# Designing a minibinder against a DUF35 domain-containing protein

The target is a DUF35 domain-containing protein from Actinomycetes.

Target sequence: MAYLSPELFATTDPLRLAGSRCLNCGHVHFPPGEQCPNCAEGESRRFALPEHGVVWTWTVQRFAPKAPYVVADEGFMPFAVGYVDLDCVLVESVLLGPLDKLSIGTPVRLVSCQLGGSDDMQSYAFSA

Starting binder: GESDEDLAVGKVKLVNKEGDTFYHYFIYKRDDDPFDLLRILKKAKEKYGITDFQVTIYDYSQVPKEEREKASKDFIEELKKEGIIQ

The predicted pose of the binder on its target:
Amino acid sequence: MAYLSPELFATTDPLRLAGSRCLNCGHVHFPPGEQCPNCAEGESRRFALPEHGVVWTWTVQRFAPKAPYVVADEGFMPFAVGYVDLDCVLVESVLLGPLDKLSIGTPVRLVSCQLGGSDDMQSYAFSA
Amino acid sequence: GESDEDLAVGKVKLVNKEGDTFYHYFIYKRDDDPFDLLRILKKAKEKYGITDFQVTIYDYSQVPKEEREKASKDFIEELKKEGIIQ
């Protein structure tokens, strides 16, 4: 099973994302990296992020895509993207689960998610 | 037509740190990365103490003409004026 952007994961079995903490200013960031995006000079250290969090904010798309999208027979399925609050850091993600049950504070858990496309690559999402 | 078919309207509910609720419509281009808008809204929430965002994106043509003509690029321009986005 291949993962798109494998550097985002601390492990894939069990599934855990990686973040980094700046040794200079203490800023935690995702995606992980060796350079702190907050203070520019700081060096960051990589660590495994929690797998549970809550919805911090989110958006939903509720319109049919334009023509190369071929779902005319099944209909368009609205989808959500948002930030998940893992306490130490916010992580942007696709949000899975019933859209009418999503709200700020909804508990979510990290899952693997196959991206739409021809490559059959795995990625991550958070599911309610 | 390429321009209107590429547009969507975002309906935004905002709550500021004083507890005041605002409703705003803004124009969103469908081909943009949906995470780009989310990142802009995150910065707005963090910088201005906005405690809540709820955003629903509609196809431009699905919003009544009078409402979509009220849809403002001023929300995005105001974020730029405050230095939240570039």

Every structure and outcome here is an in silico prediction, with binding judged by a model's interface score rather than measured.

## Helix 2 against the target's sheet

The first variant changes L to M at position 38, and predicted affinity decreases. In the starting design, L38 on the binder's second helix rests against the target's V81, G82 and Y83. With methionine, the model cannot place the binder reliably, so there are no new contacts to read. Both residues are hydrophobic, which suggests that the patch also cares about shape and prefers branched leucine to a longer, more flexible chain.

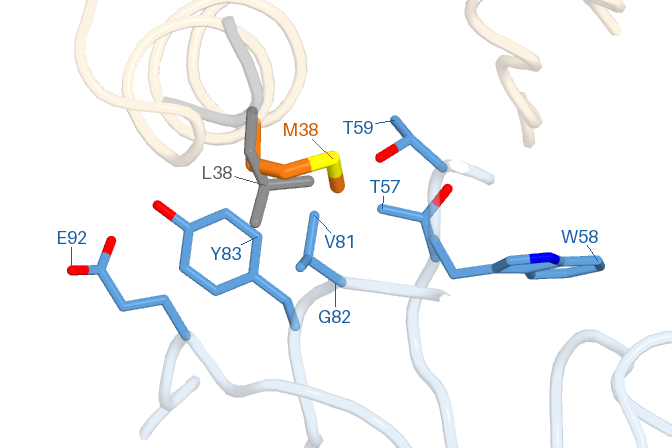
L to M at binder position 38 near V81, G82 and Y83, with the old side chain in gray, the new one in orange and target residues in blue. The close-ups each come from a single predicted structure, whose polar contacts are dashed; only those that persist from model to model count as bonds in the text.

Mutating F to E at position 35, a turn earlier on the helix, gives a predicted loss. The phenylalanine covers the target's V81, E92 and S93, whereas the glutamate variant has no dependable docking arrangement. The likely cost is twofold: a broad nonpolar surface disappears, and a negative charge arrives beside the target's own acidic E92.

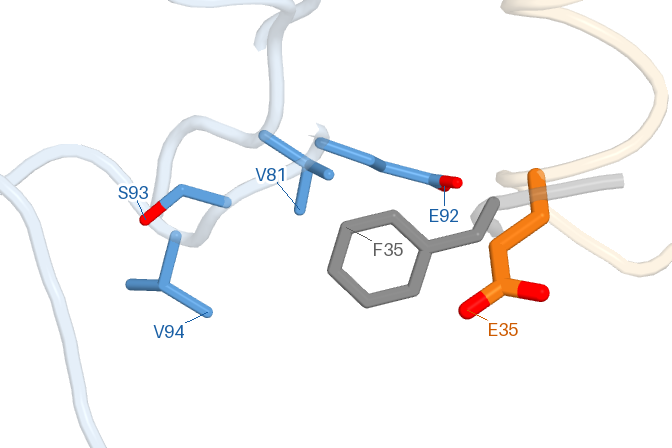
F to E at binder position 35, with target residues V81, E92, S93 and V94.

## Strand 3 and the strand pairing

With T to D at position 56, predicted affinity increases. This residue lies on the binder's third strand, which pairs with a target strand through backbone hydrogen bonds. Threonine simply leans against the target's R62, but aspartate forms a salt bridge with it, and that charge pairing probably accounts for the gain. This variant becomes the current lead.

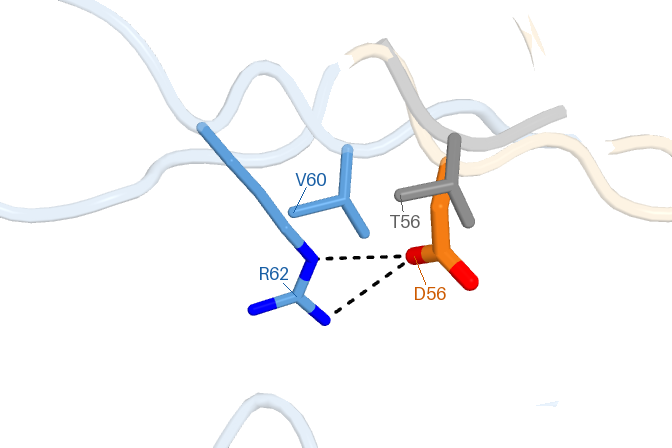
T to D at binder position 56, with target residues V60 and R62.

Changing Q to E at position 54 leaves the score essentially level. Glutamine lies against the target's W58 and glutamate only grazes it, while elsewhere the binder's Y28 picks up contact with the target's F63. These shifts may offset each other, or neither may matter much. The current lead keeps Q54.

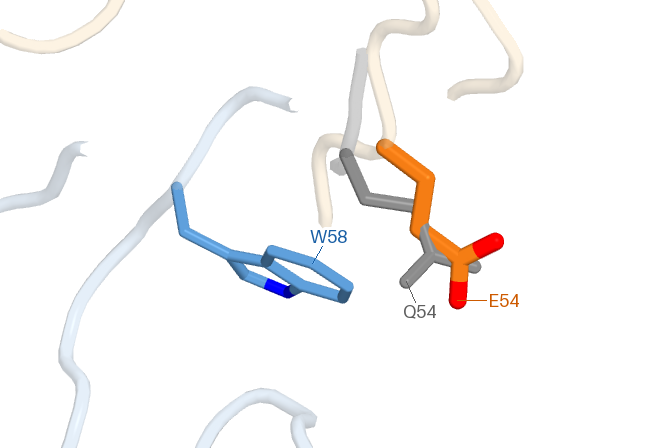
Q to E at binder position 54, beside the target's W58.

Next door, F to A at position 53 makes no real difference to predicted affinity. Phenylalanine rests on the target's T57, and alanine meets the same residue through a backbone hydrogen bond. Since a whole ring can go without penalty, the main chain may matter more here than the side chain. The mutation is not carried forward.

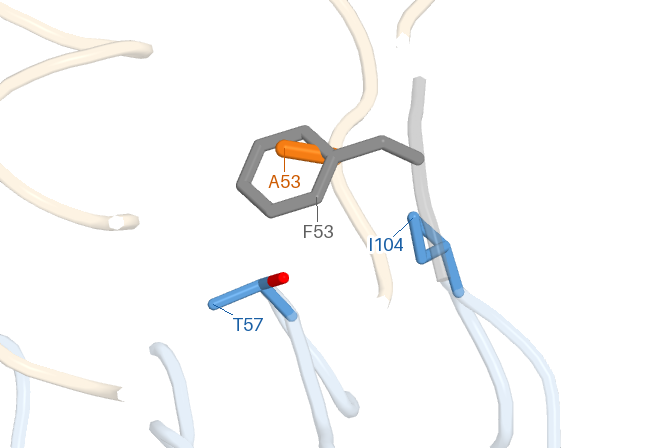
F to A at binder position 53, with target residues T57 and I104.

A variant with D to Y at position 56 is inferior to the current lead by the score. Tyrosine lies across the target's V60 and R62, but the salt bridge is gone, and the binder's I57 loses its backbone hydrogen bond to V60. The extra surface seems a poor trade for a matched charge and intact strand pairing.

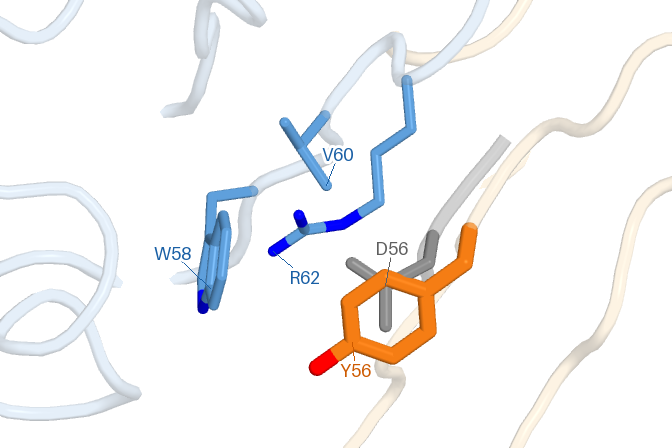
D to Y at binder position 56, with target residues W58, V60 and R62.

## Helix, strand and loop contacts

Combining F to A at position 35 with D to A at position 56 produces a large predicted loss, and the model no longer settles on a bound arrangement. The pair removes both the ring over the target's V81, E92 and S93 and the charge facing its R62. The earlier single mutations suggest that both positions matter, but this variant cannot divide the cost between them.

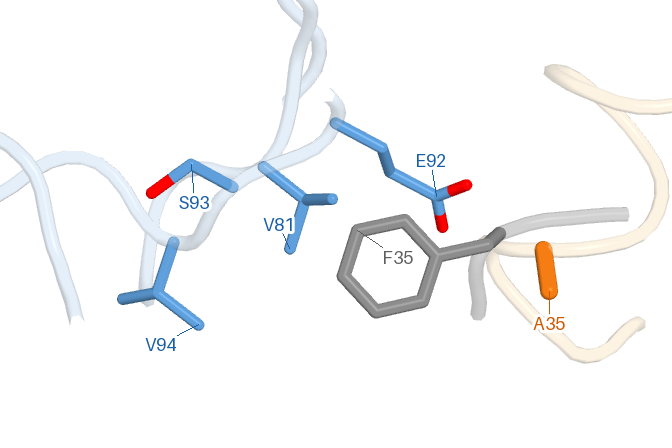
F to A at binder position 35, with target residues V81, E92, S93 and V94.

R to K at position 30, in the loop before helix 2, makes the binder more likely to bind, by the model. Arginine touches the target's F63 and K66 and hydrogen-bonds to the backbone of A64; lysine keeps only the F63 contact. Losing interactions does not explain a gain, although moving a positive charge away from K66 could help. The current lead now carries K30 and D56.

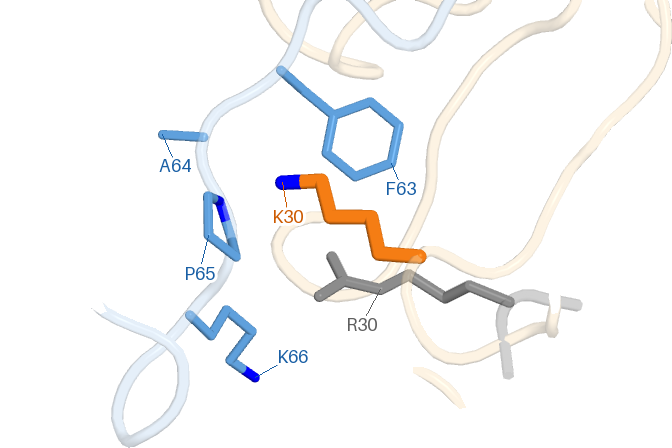
R to K at binder position 30, with target residues F63, A64, P65 and K66.

Predicted affinity decreases when K to Y at position 42 is paired with E to I at position 46. On helix 2, tyrosine meets the same target residues as lysine did, W56, Y83 and L90, and isoleucine touches W56 as glutamate did. However, the binder's K45 loses its hydrogen bond to the W56 backbone. One possibility is that the stiffer side chains nudge the helix out of position, though neither mutation is tested alone.

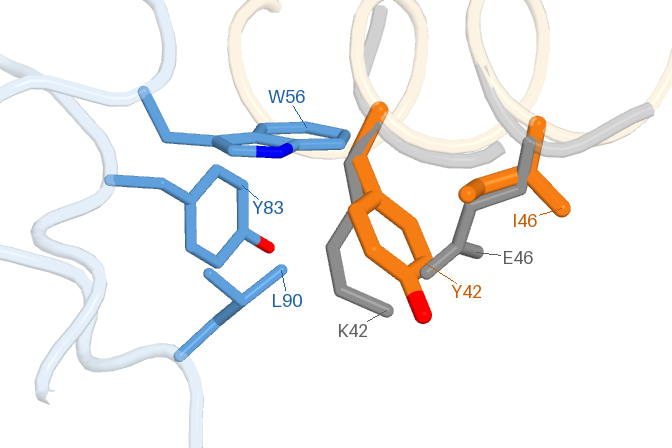
K to Y at binder position 42 and E to I at position 46, with target residues W56, Y83 and L90.

## The two ends of strand 3

The mutation D to V at position 59 brings a predicted loss. Aspartate hardly reaches the target's F63, while valine makes proper contact with the ring. That looks like a good hydrophobic match, so the contacts leave this result unexplained, and D59 stays.

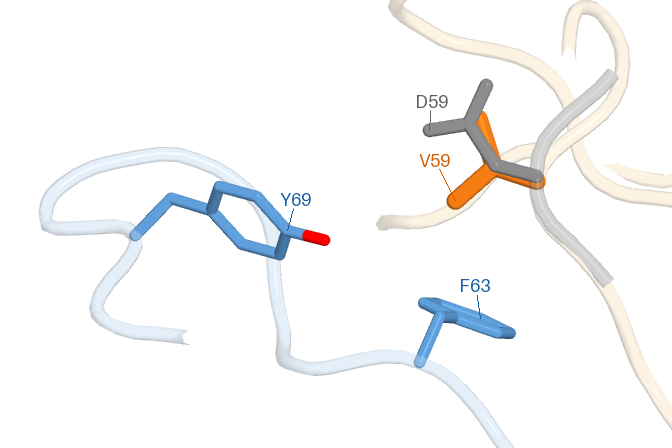
D to V at binder position 59 near the target's F63 and Y69, with the old binder laid onto the new pose.

With F to W at position 53, predicted affinity is about unchanged. In the model of the current lead, phenylalanine only brushes the target's T57, W58 and I104, and tryptophan does the same. Taken with the alanine variant, this suggests that side-chain size counts for little here. F53 is retained.

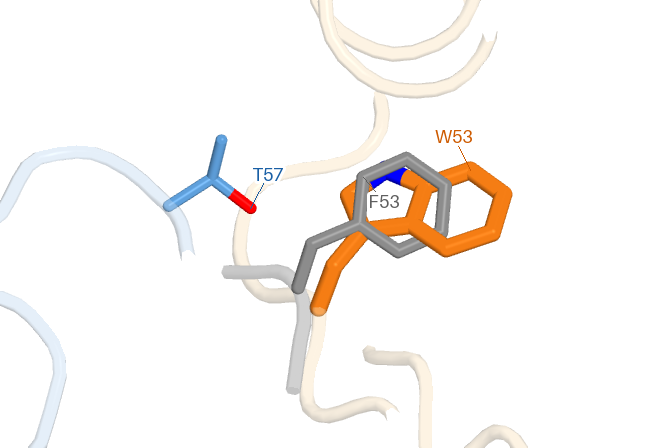
F to W at binder position 53, beside the target's T57.

## Along the face of helix 2

A variant with L to K at position 38 and R to K at position 39 is far less likely to bind, by the model, which finds no trustworthy placement for it. In the current lead, L38 covers the target's V81, G82 and Y83, and R39 forms a salt bridge with its E92. Lysine preserves the charge at 39 but introduces one on a largely nonpolar patch at 38. That makes position 38 the stronger suspect, although the two effects are not separated.

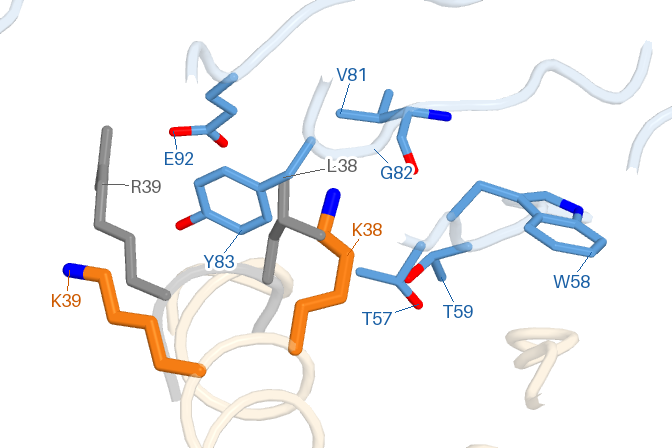
L to K at binder position 38 and R to K at position 39, with target residues including V81, G82, Y83 and E92.

On its own, L to D at position 38 decreases predicted affinity. Aspartate hydrogen-bonds to the target's T59 and touches T59, V81 and Y83, but the G82 contact goes, as does the hydrogen bond from the binder's K45 to the target's W56. The new polar bond probably cannot repay the cost of partly burying a carboxylate where leucine fitted.

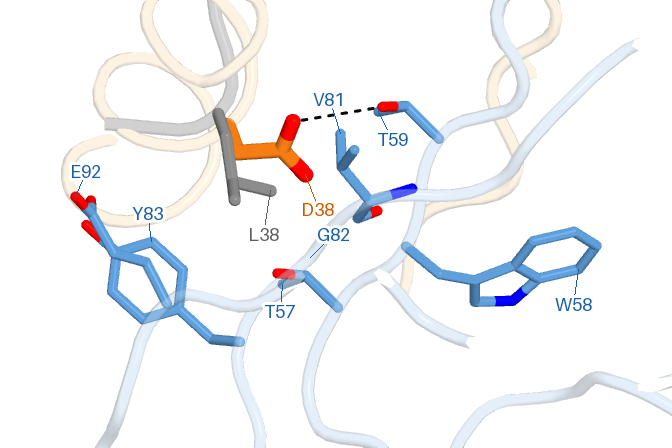
L to D at binder position 38, with target residues including T59, V81, G82 and Y83.

Replacing K with I at position 45 is inferior by the score. Lysine both lies against the target's W56 and hydrogen-bonds to its backbone. Isoleucine keeps the nonpolar contact but has no side-chain donor, and farther along the interface the binder's P34 comes away from the target's F79. The lysine's polar tip may help seat the whole helix.

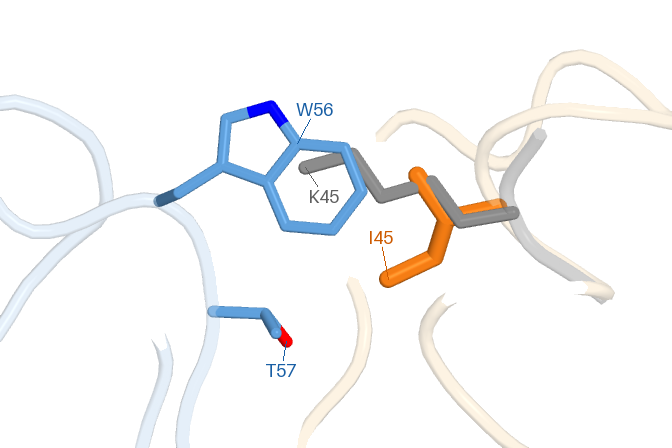
K to I at binder position 45, with target residues W56 and T57.

Predicted affinity decreases sharply with K to F at position 45 plus Y to L at position 58. Phenylalanine makes no lasting contact with the target, so lysine's hold on W56 is lost entirely, while leucine on strand 3 still meets the target's R62 as tyrosine did. The binder's E46 also leaves W56 and its P34 leaves F79, although its F53 gains contact with the target's T57. This fits a loosened helix, but the mutation at 58 may contribute too.

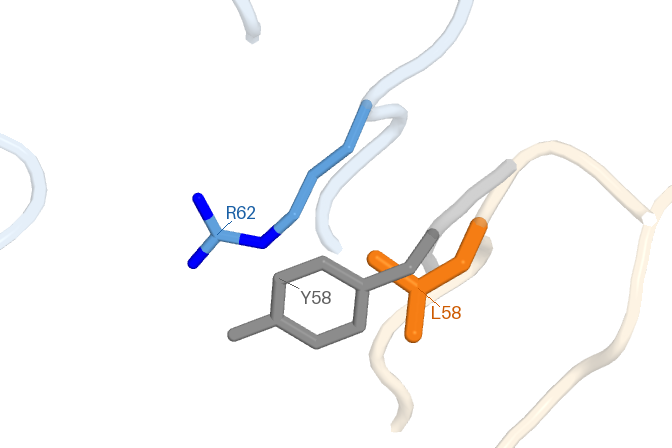
Y to L at binder position 58, beside the target's R62.

## The periphery and the centre

Together, D to E at position 6 and A to L at position 44 give a predicted gain. On helix 1, aspartate forms a salt bridge with the target's K66, whereas glutamate has no persistent partner on the target. Position 44, on helix 2, makes no stable target contact with either side chain. The new contact is elsewhere, between the binder's L37 and the target's T59. Leucine at 44 might adjust how the helix sits in the binder's own fold, but the cause is uncertain and neither mutation can take the credit alone. Both join the current lead.

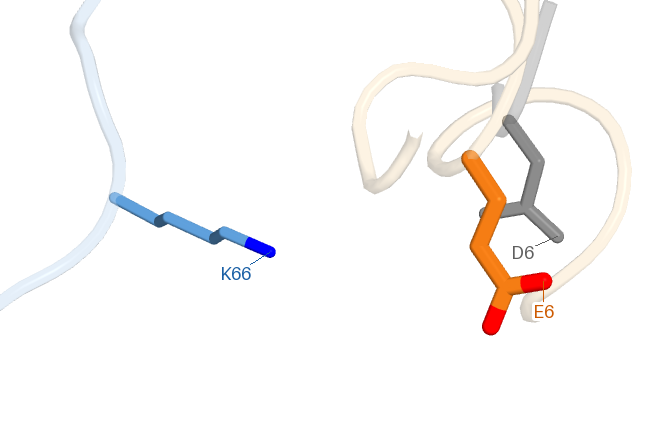
D to E at binder position 6, beside the target's K66.

Pairing L to A at position 38 with V to S at position 55 causes a large predicted loss. Alanine reaches the target's Y83 but no longer V81 or G82. Serine, on strand 3, keeps valine's backbone hydrogen bond to the target's V60 but loses the one to W58, along with the contact on T59. The binder's K45 loses its hydrogen bond to W56, and its F53 trades a backbone hydrogen bond to T57 for plain contact. Shrinking both side chains probably hollows out the interface where helix and strand meet, though their shares are unknown.

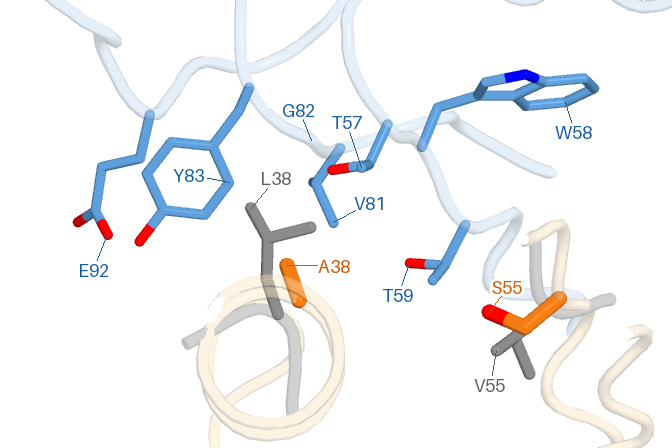
L to A at binder position 38 and V to S at position 55, with target residues including W58, T59, V81, G82 and Y83.

## The resulting design

The best design overall carries D to E at position 6, R to K at 30, A to L at 44 and T to D at 56. It is far superior to the start by the score, and its interface is predicted with confidence.

Final binder: GESDEELAVGKVKLVNKEGDTFYHYFIYKKDDDPFDLLRILKKLKEKYGITDFQVDIYDYSQVPKEEREKASKDFIEELKKEGIIQ

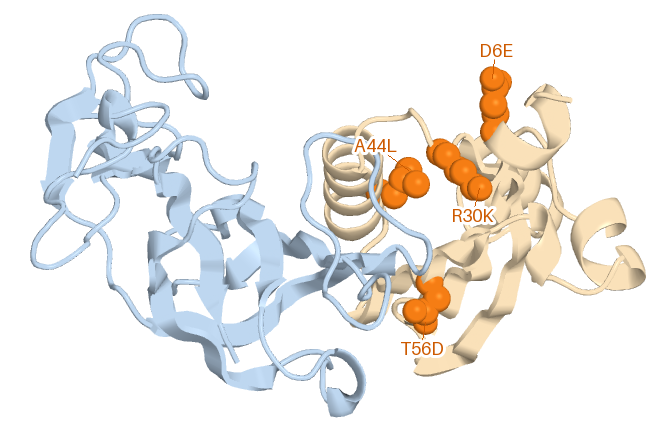
The whole final complex, with the target in pale blue, the binder in pale orange and the side chains that differ from the start as orange spheres.

## What this target wants from a binder

The predictions favor a helix with well-fitted hydrophobic side chains on the target's sheet: leucine at binder position 38 over V81, G82 and Y83, and phenylalanine at 35 over V81, E92 and S93. Acidic replacements at either position are disfavored, and even methionine falls short at 38. Around this core, the model prefers the long, charged residues already present. The binder's K45 supplies a donor to the backbone of the target's W56, its K42 and E46 lie against that tryptophan, and its R39 pairs with the target's E92. Every variant that makes 42, 45 or 46 more hydrophobic brings a predicted loss, though only 45 is changed alone.

Beside the helix, the predictions favor an intact strand pairing, with the binder's V55 and I57 hydrogen-bonded to the backbone of the target's W58, V60 and R62. Binder position 56 does best with aspartate facing R62, ahead of threonine or bulky tyrosine. Position 53 tolerates small and large side chains, and 54 accepts glutamine or glutamate.

Near the target's F63, the model prefers lysine to arginine at binder position 30 and aspartate to valine at 59, so added contact is no guarantee of a predicted gain. E6 and L44 are favored as a pair, and in that design the binder's D31 provides the salt bridge to the target's K66. Above all, the predictions favor keeping helix and strand seated together, without shrinking or charging the hydrophobic residues that anchor them.